# A two-helix minibinder against a Pasteurella DUF3168 protein

The surface this binder covers is made of beta strands, neighboring loops and a little of one helix, with hydrophobic side chains set among charged ones. It belongs to a DUF3168 domain-containing protein from Pasteurella. Every structure and effect described here is a prediction, and none rests on a binding measurement.

Target sequence: MNLLNVFKSHVISSNLFSLFQVQLHQWKDNGDKKSEYIVFQNNGGTPIRDGLSSESYIIISIIGSAQSGYSVATKANELIEFVKKNAITEFGYIENMGGVPSPIFTSDNRMTMQLQFRIVHDN

Starting binder, 64 residues: NNIEGMSPKELKQYKLEALSSLARMFWREYAEARKRGDSIERIESLYSLAAQAHDIYYKVADSN

Predicted complex (target, then binder):
Amino acid sequence: MNLLNVFKSHVISSNLFSLFQVQLHQWKDNGDKKSEYIVFQNNGGTPIRDGLSSESYIIISIIGSAQSGYSVATKANELIEFVKKNAITEFGYIENMGGVPSPIFTSDNRMTMQLQFRIVHDN
Amino acid sequence: NNIEGMSPKELKQYKLEALSSLARMFWREYAEARKRGDSIERIESLYSLAAQAHDIYYKVADSN
């Protein structure tokens, strides 16, 4: 199972990010400062050595356009609520770690927020 | 963790941790049951128990 792809599909099914460019592994900025991005990255995990399930960490970066930083915080809160309501899935049990962090701004003043999730899943 | 002497806030956090652990345990049992090829009824029951534990967790977390 490709956990990153499956988790991405789960989040995208919320329709919260329909106007966002969806990317995996790293943010590839296309130079268009009107674009908004949601980026899914693996962030390690702790295998359950005596069990059939594992724990993996995934980071979701939400990246706003130069024109609408405030929407990033709204989207972050909406994503956390979506995960809270839809935490149990056939592929894993999903938990948000650390809540909504302080924003980080790019050098060209685009707001970003990185959310961390832990997933108990099958191998 | 000793429940005696806990503030209401600490007791809530204790309950949340217990409910999350329970949901995680049922999800792991569900995954094992799938791999063993257990009956569909058992597999679905374990998934439902995980979902119920998490639903209670969410309701407790949402109540201040």

Each mutant is built from and compared with the reference, the best design up to that point. Mutated residues always belong to the binder, and the residues they touch belong to the target.

## Both helices along the target surface

We begin with Ser20 to Glu, Arg24 to Asn, Ala50 to Val and His54 to Trp. Ser20 and Arg24 hold the target's Glu95 by a hydrogen bond and a salt bridge, Ala50 packs on Ile88, and His54 hydrogen-bonds to Tyr93 and the Lys84 backbone. The combination is computed to be strongly unfavorable, and no reliable pose emerges. Adding an acid near Glu95 while removing its positive partner may contribute, but no single mutation can be blamed.

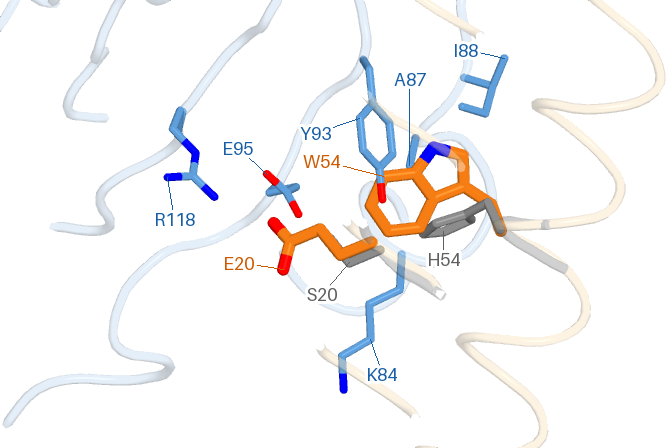
His54 to Trp and Ser20 to Glu, laid onto the earlier pose near target Tyr93 and Glu95, with old side chains gray, new ones orange and target residues blue. Here and below, any dashes link polar atoms that lie close in one sampled model; the text follows the consensus of the predictions, so the two can differ.

The next mutant pairs Lys35 to Arg with Ala51 to Lys. Lys35 forms a salt bridge with Asp122 and a hydrogen bond to the Leu52 backbone, while Ala51 only grazes Ile88. This is a better predicted binder and becomes the reference. Arg35 keeps the salt bridge and bonds to the Gly51 backbone instead, and Lys51 packs on Ile88, probably through its hydrocarbon stem. Either could account for the gain.

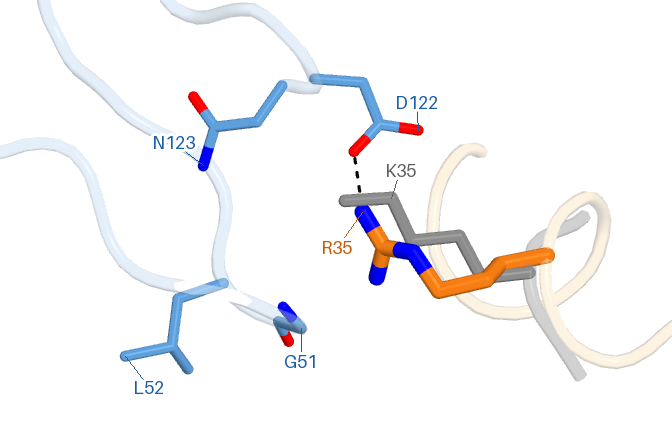
Lys35 to Arg beside target Gly51, Leu52 and Asp122.

Trp27 to Leu, Arg35 to Glu, Lys51 to Arg and His54 to Arg come together. Trp27 lies across Phe91, Gly92, Tyr93 and Val120 through Asp122, and hydrogen-bonds to the Thr89 backbone; the others touch Asp122, Ile88 and Tyr93, respectively. The result is a far poorer predicted binder that cannot be placed with confidence. Losing the broad indole ring and facing Asp122 with another acid are both plausible causes.

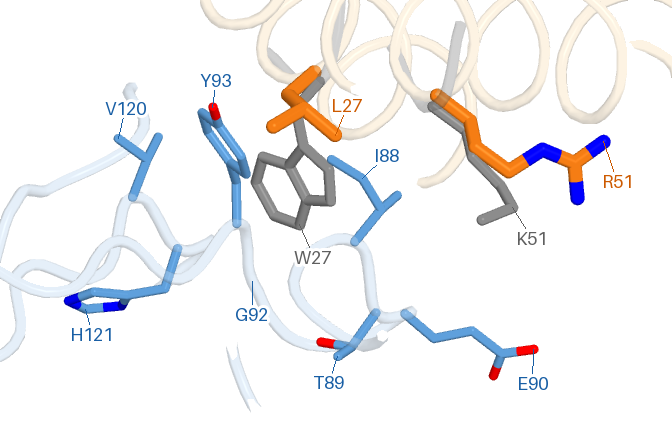
Trp27 to Leu and Lys51 to Arg on the earlier pose, near target Ile88, Tyr93 and Val120.

Tyr47 to Lys changes a residue that packs along the target's loop from Ile88 to Glu90 and hydrogen-bonds to the Ile88 backbone. By itself, this mutation is computed to be highly unfavorable, leaving the binding mode uncertain. A flexible, charged chain probably cannot cover the loop as a flat ring does.

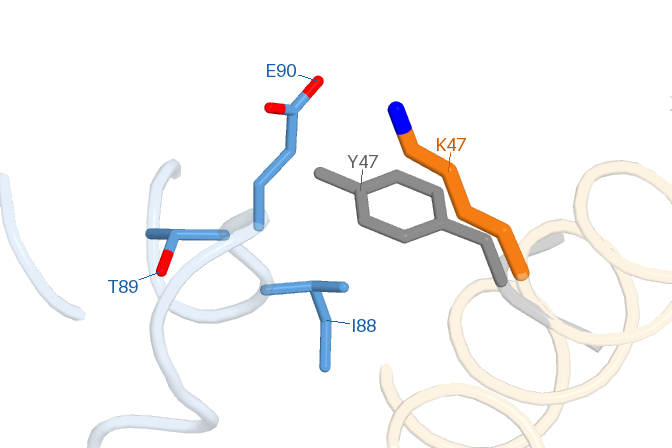
Tyr47 to Lys on the earlier pose, by target Ile88, Thr89 and Glu90.

## The strands around target Glu55 and Val120

Now come Ser20 to Val, Arg28 to His, Tyr30 to His and Lys51 to Ile. Arg28 hydrogen-bonds to Ser53, pairs with Glu55 and packs on Val120. Ser20 bonds to Glu95, Tyr30 brushes Thr89 and Glu90, and Lys51 rests on Ile88. This mutant is a much poorer predicted binder, without a dependable pose. Valine has no hydroxyl and histidine lacks arginine's reach, though their effects cannot be separated.

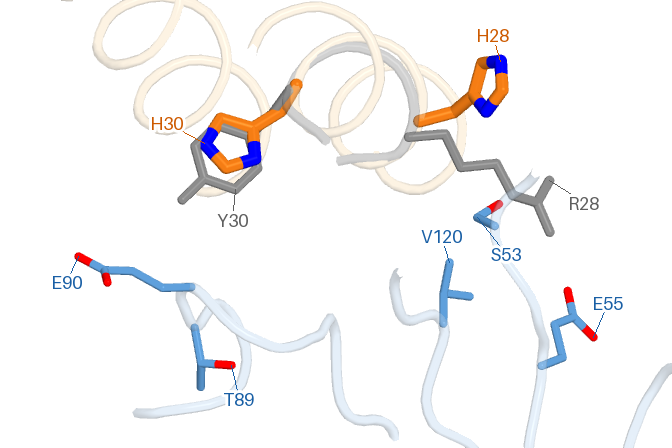
Arg28 to His and Tyr30 to His on the earlier pose, near target Ser53, Glu55, Thr89 and Glu90.

Arg28 to Asn alters that same partner of Ser53, Glu55 and Val120 on its own. It is computed to be very unfavorable, and the model finds no convincing placement. The short, neutral amide probably cannot span the gap that arginine crosses.

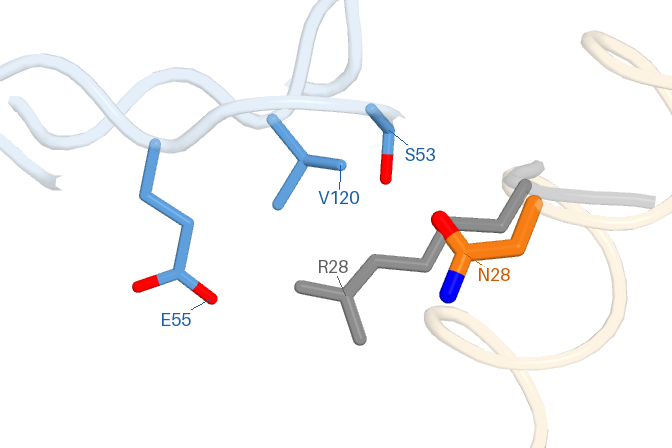
Arg28 to Asn on the earlier pose, facing target Ser53, Glu55 and Val120.

## Around target Ile88 and Tyr93

Ala50 to Leu enlarges a side chain that packs only on Ile88. The mutant is a far better predicted binder and takes over as the reference. Leu50 reaches both Ile88 and Tyr93, apparently filling a hydrophobic space that alanine leaves open.

Other binder residues adjust too. Ser20 gains a hydrogen bond to Arg118 and Arg24 a salt bridge with Glu55, while Arg28 lets go of Ser53 and Glu55, and Arg34 loses its bond to the Glu90 backbone. Those particular polar contacts of Arg28 therefore seem dispensable in this setting.

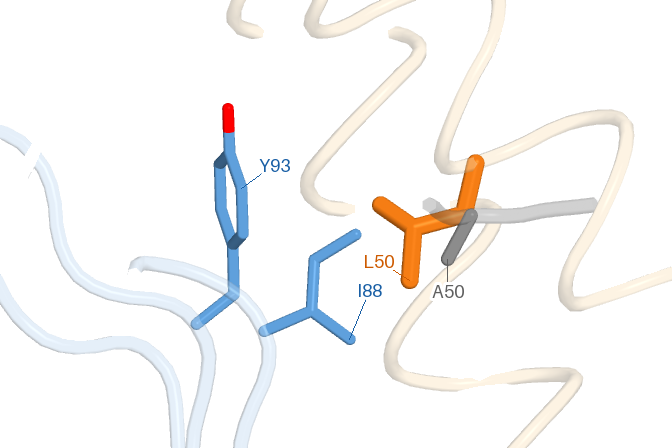
Ala50 to Leu beside target Ile88 and Tyr93.

Consider Ala23 to Gln, Glu32 to Gln, Lys51 to Arg and Asp62 to Gly. Ala23 packs on Tyr93, Glu32 skims Leu52, Lys51 lies on Ile88, and Asp62 forms a salt bridge with Lys84. The set is computed to be strongly unfavorable. Gln23 adds a hydrogen bond to Tyr93, and positions 32 and 51 keep their contacts, but Gly62 makes no lasting contact. The binder's Arg24 also loses its Tyr93 packing and its Glu95 salt bridge, perhaps crowded by Gln23. The new bond evidently does not offset these losses.

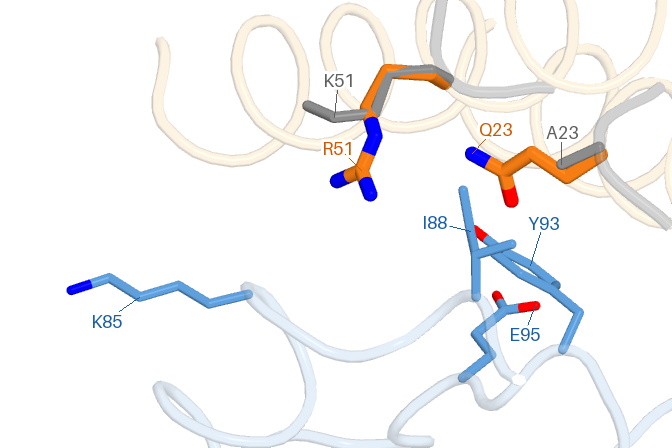
Ala23 to Gln and Lys51 to Arg near target Ile88, Tyr93 and Glu95.

## The edges of the interface and beyond

Asn2 to Ser falls in the binder's N-terminal loop, which at this position has no stable contact with the target. The mutation is computed to be about neutral, so the reference stays. Ser2 likewise stays clear of the target.

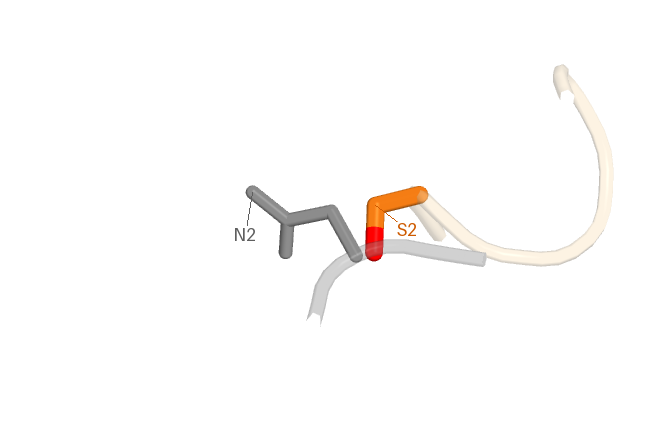
Asn2 to Ser, with the old binder laid onto the new pose and no target residue close enough to draw.

Another mutant combines Ala23 to Arg, Arg34 to Met, Arg35 to Gln and Tyr58 to Phe. The original residues pack on Tyr93, graze Glu90, pair with Asp122 and pack on Lys84, respectively. A much poorer predicted binder results, with no trustworthy pose. Glutamine cannot keep the Asp122 salt bridge, and arginine may be too bulky against Tyr93, though neither idea is tested alone.

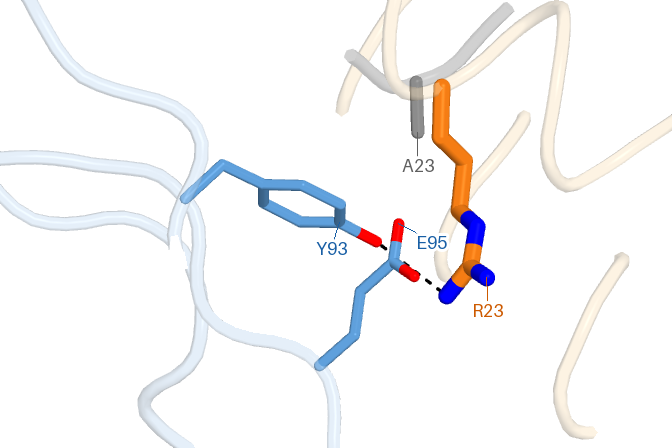
Ala23 to Arg near target Tyr93 and Glu95.

Glu32 to Lys accompanies His54 to Tyr. Glu32 has only a glancing contact with Leu52, whereas His54 packs on Tyr93 and hydrogen-bonds to it and to the Lys84 backbone. Together they are computed to be highly unfavorable, and the complex is ill-defined. Tyrosine cannot reproduce the bonding geometry of histidine's two ring nitrogens, although the charge reversal may also matter.

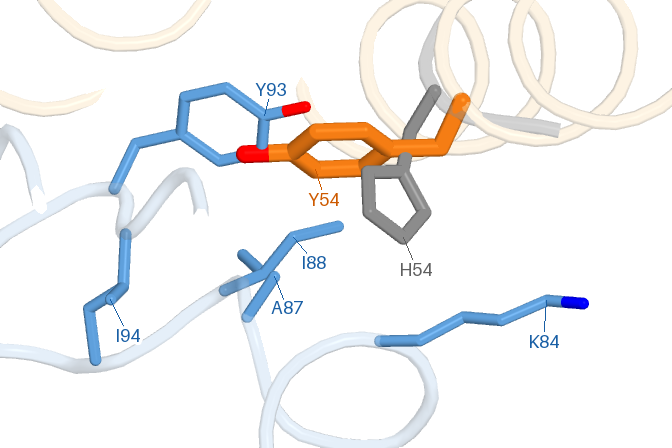
His54 to Tyr on the earlier pose, among target Lys84, Ala87, Ile88 and Tyr93.

Tyr14 to Leu, Phe26 to Leu, Arg36 to Lys and Ile56 to Thr all affect helical residues with no persistent target contact. This mutant is a better predicted binder, and all four mutations enter the reference. The new side chains also stay off the target, but the binder's Arg28 now packs on Ile48 and its Arg34 on Glu90. The helices may settle slightly differently; the contacts do not show which mutation is responsible.

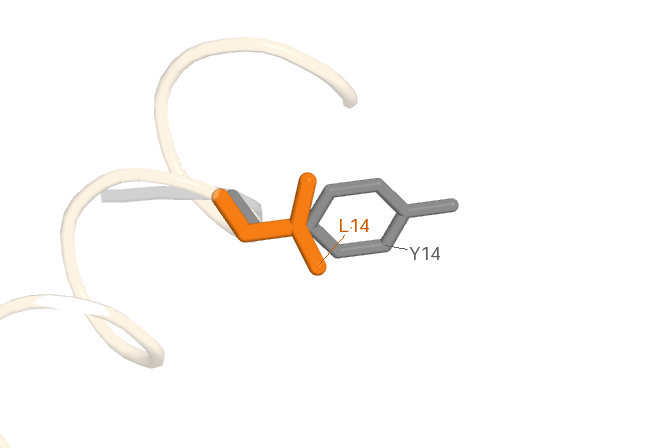
Tyr14 to Leu, with no target residue near enough to be shown.

Next are Arg34 to Leu, Tyr47 to Gly, Leu50 to Met and Tyr58 to Trp. In that order, the old side chains pack on Glu90, Ile88, the Ile88 and Tyr93 patch, and Lys84. The outcome is a far poorer predicted binder whose position is unresolved. Glycine is a natural suspect, since it removes the ring at 47 and tends to weaken a helix, but it does not act alone.

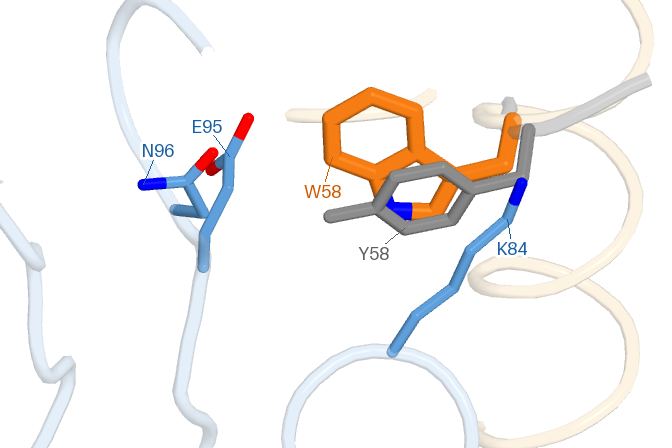
Tyr58 to Trp near target Lys84, Glu95 and Asn96.

## The center of the interface

Trp27 to Lys is paired with Arg28 to Tyr. Trp27 still spreads over the surface around Gly92, Tyr93 and Val120, and Arg28 packs on Ile48 and Val120. The pair is computed to be very unfavorable, yielding no credible pose. Lysine would put a charge on a largely nonpolar surface, and a rigid ring may fit badly where arginine bends.

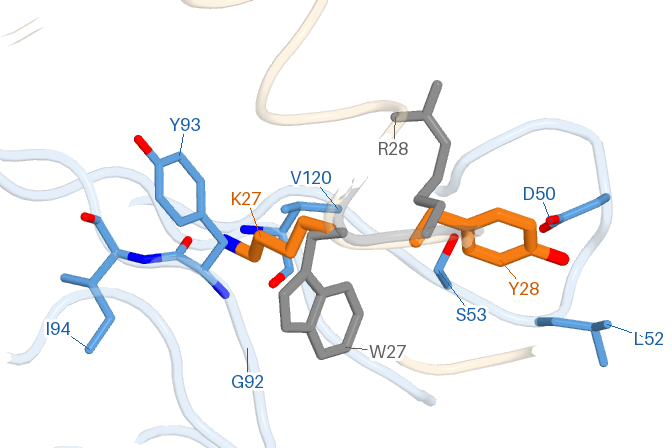
Trp27 to Lys and Arg28 to Tyr on the earlier pose, near target Leu52, Tyr93 and Val120.

Trp27 to Leu returns alongside Leu50 to Ile, changing two residues that both pack on Tyr93. This is a much poorer predicted binder, and its placement is unreliable. Both replacements are hydrophobic, so shape probably matters: leucine is smaller than tryptophan, and isoleucine branches closer to the backbone than leucine.

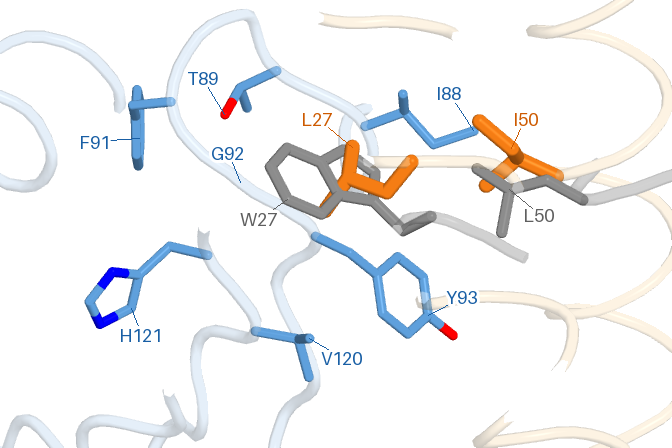
Trp27 to Leu and Leu50 to Ile near target Ile88, Tyr93 and Val120.

Leu50 to Trp acts alone on the side chain lying against Ile88 and Tyr93. The change is computed to be strongly unfavorable, with no well-defined complex. Since leucine also outdoes alanine here, the space seems to suit a medium-sized side chain, and tryptophan probably overfills it.

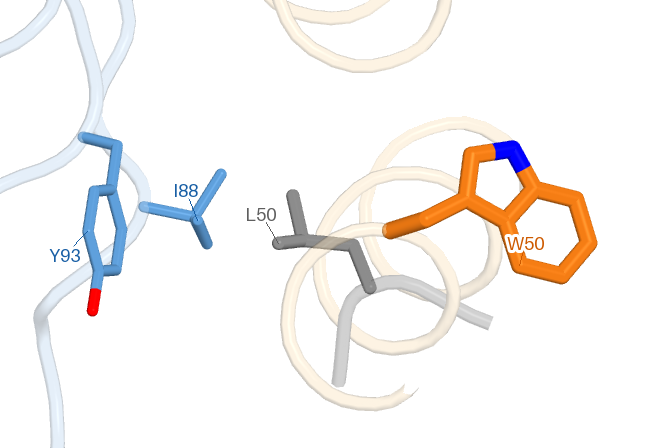
Leu50 to Trp beside target Ile88 and Tyr93.

Take Arg24 to Ile, Trp27 to Arg, Arg28 to Phe and His54 to Asn. Arg24 forms salt bridges with Glu55 and Glu95, Trp27 and Arg28 share Val120, and His54 bonds to Tyr93 and the Lys84 backbone. The mutant is a far poorer predicted binder with no settled pose. Charge pairing and packing are disturbed together, so the cause cannot be narrowed down.

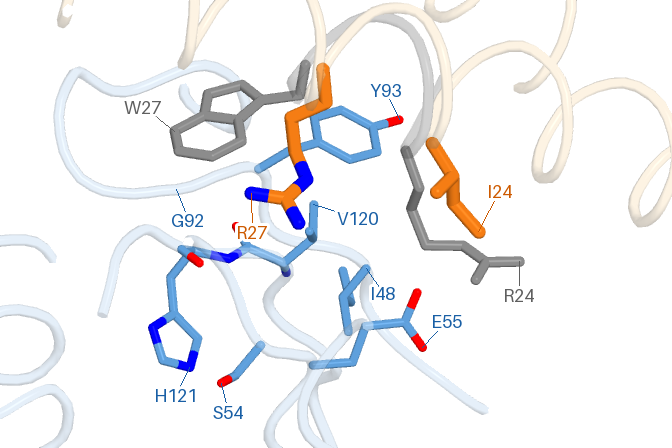
Trp27 to Arg and Arg24 to Ile on the earlier pose, near target Glu55, Tyr93 and Val120.

Ile3 to Leu joins Trp27 to Leu. Ile3 makes no regular contact with the target, while Trp27 has its broad packing and its bond to the Thr89 backbone. These mutations are computed to be highly unfavorable, again without a reliable pose. Because the loop mutation is conservative and off the interface, losing tryptophan is the likely cause.

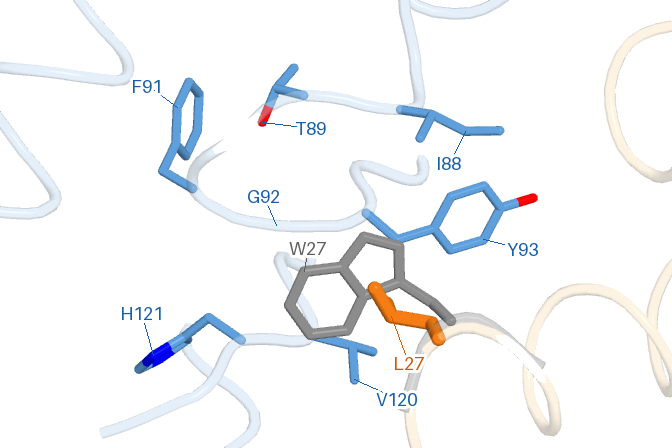
Trp27 to Leu near target Thr89, Gly92, Tyr93 and Val120.

## The interface as a whole

The best design carries Lys35 to Arg, Ala51 to Lys, Ala50 to Leu, Tyr14 to Leu, Phe26 to Leu, Arg36 to Lys and Ile56 to Thr. It is a far better predicted binder than the start, and its interface is modelled with confidence.

Final sequence: NNIEGMSPKELKQLKLEALSSLARMLWREYAEARRKGDSIERIESLYSLLKQAHDTYYKVADSN

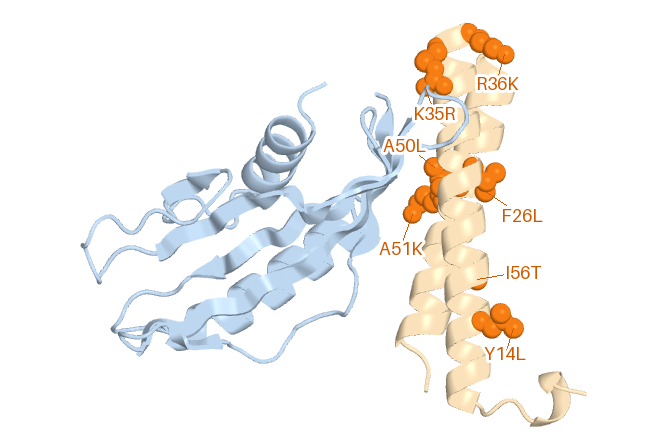
The final complex, with the target pale blue, the binder pale orange and side chains that differ from the start as orange spheres.

The predictions favor close packing around the target's Ile88, Tyr93 and Val120. Single mutations give the clearest evidence, supporting a medium-sized hydrophobic leucine at binder position 50, a tyrosine ring at 47 and a long arginine at 28. Trp27 also appears central, although it is never mutated entirely alone.

Around this core, with less direct evidence, the models favor Arg24 facing the target's Glu55 and Glu95, Ser20 bonding to Glu95 and Arg118, a positive residue at 35 for Asp122, and Asp62 for Lys84. Against Tyr93, they favor a small residue at 23 and a hydrogen-bonding histidine at 54.

The predictions argue against shrinking Trp27, shortening Arg28, putting lysine at 47 or overfilling position 50. Acids facing Glu95 or Asp122 also look risky, though they appear only alongside other mutations.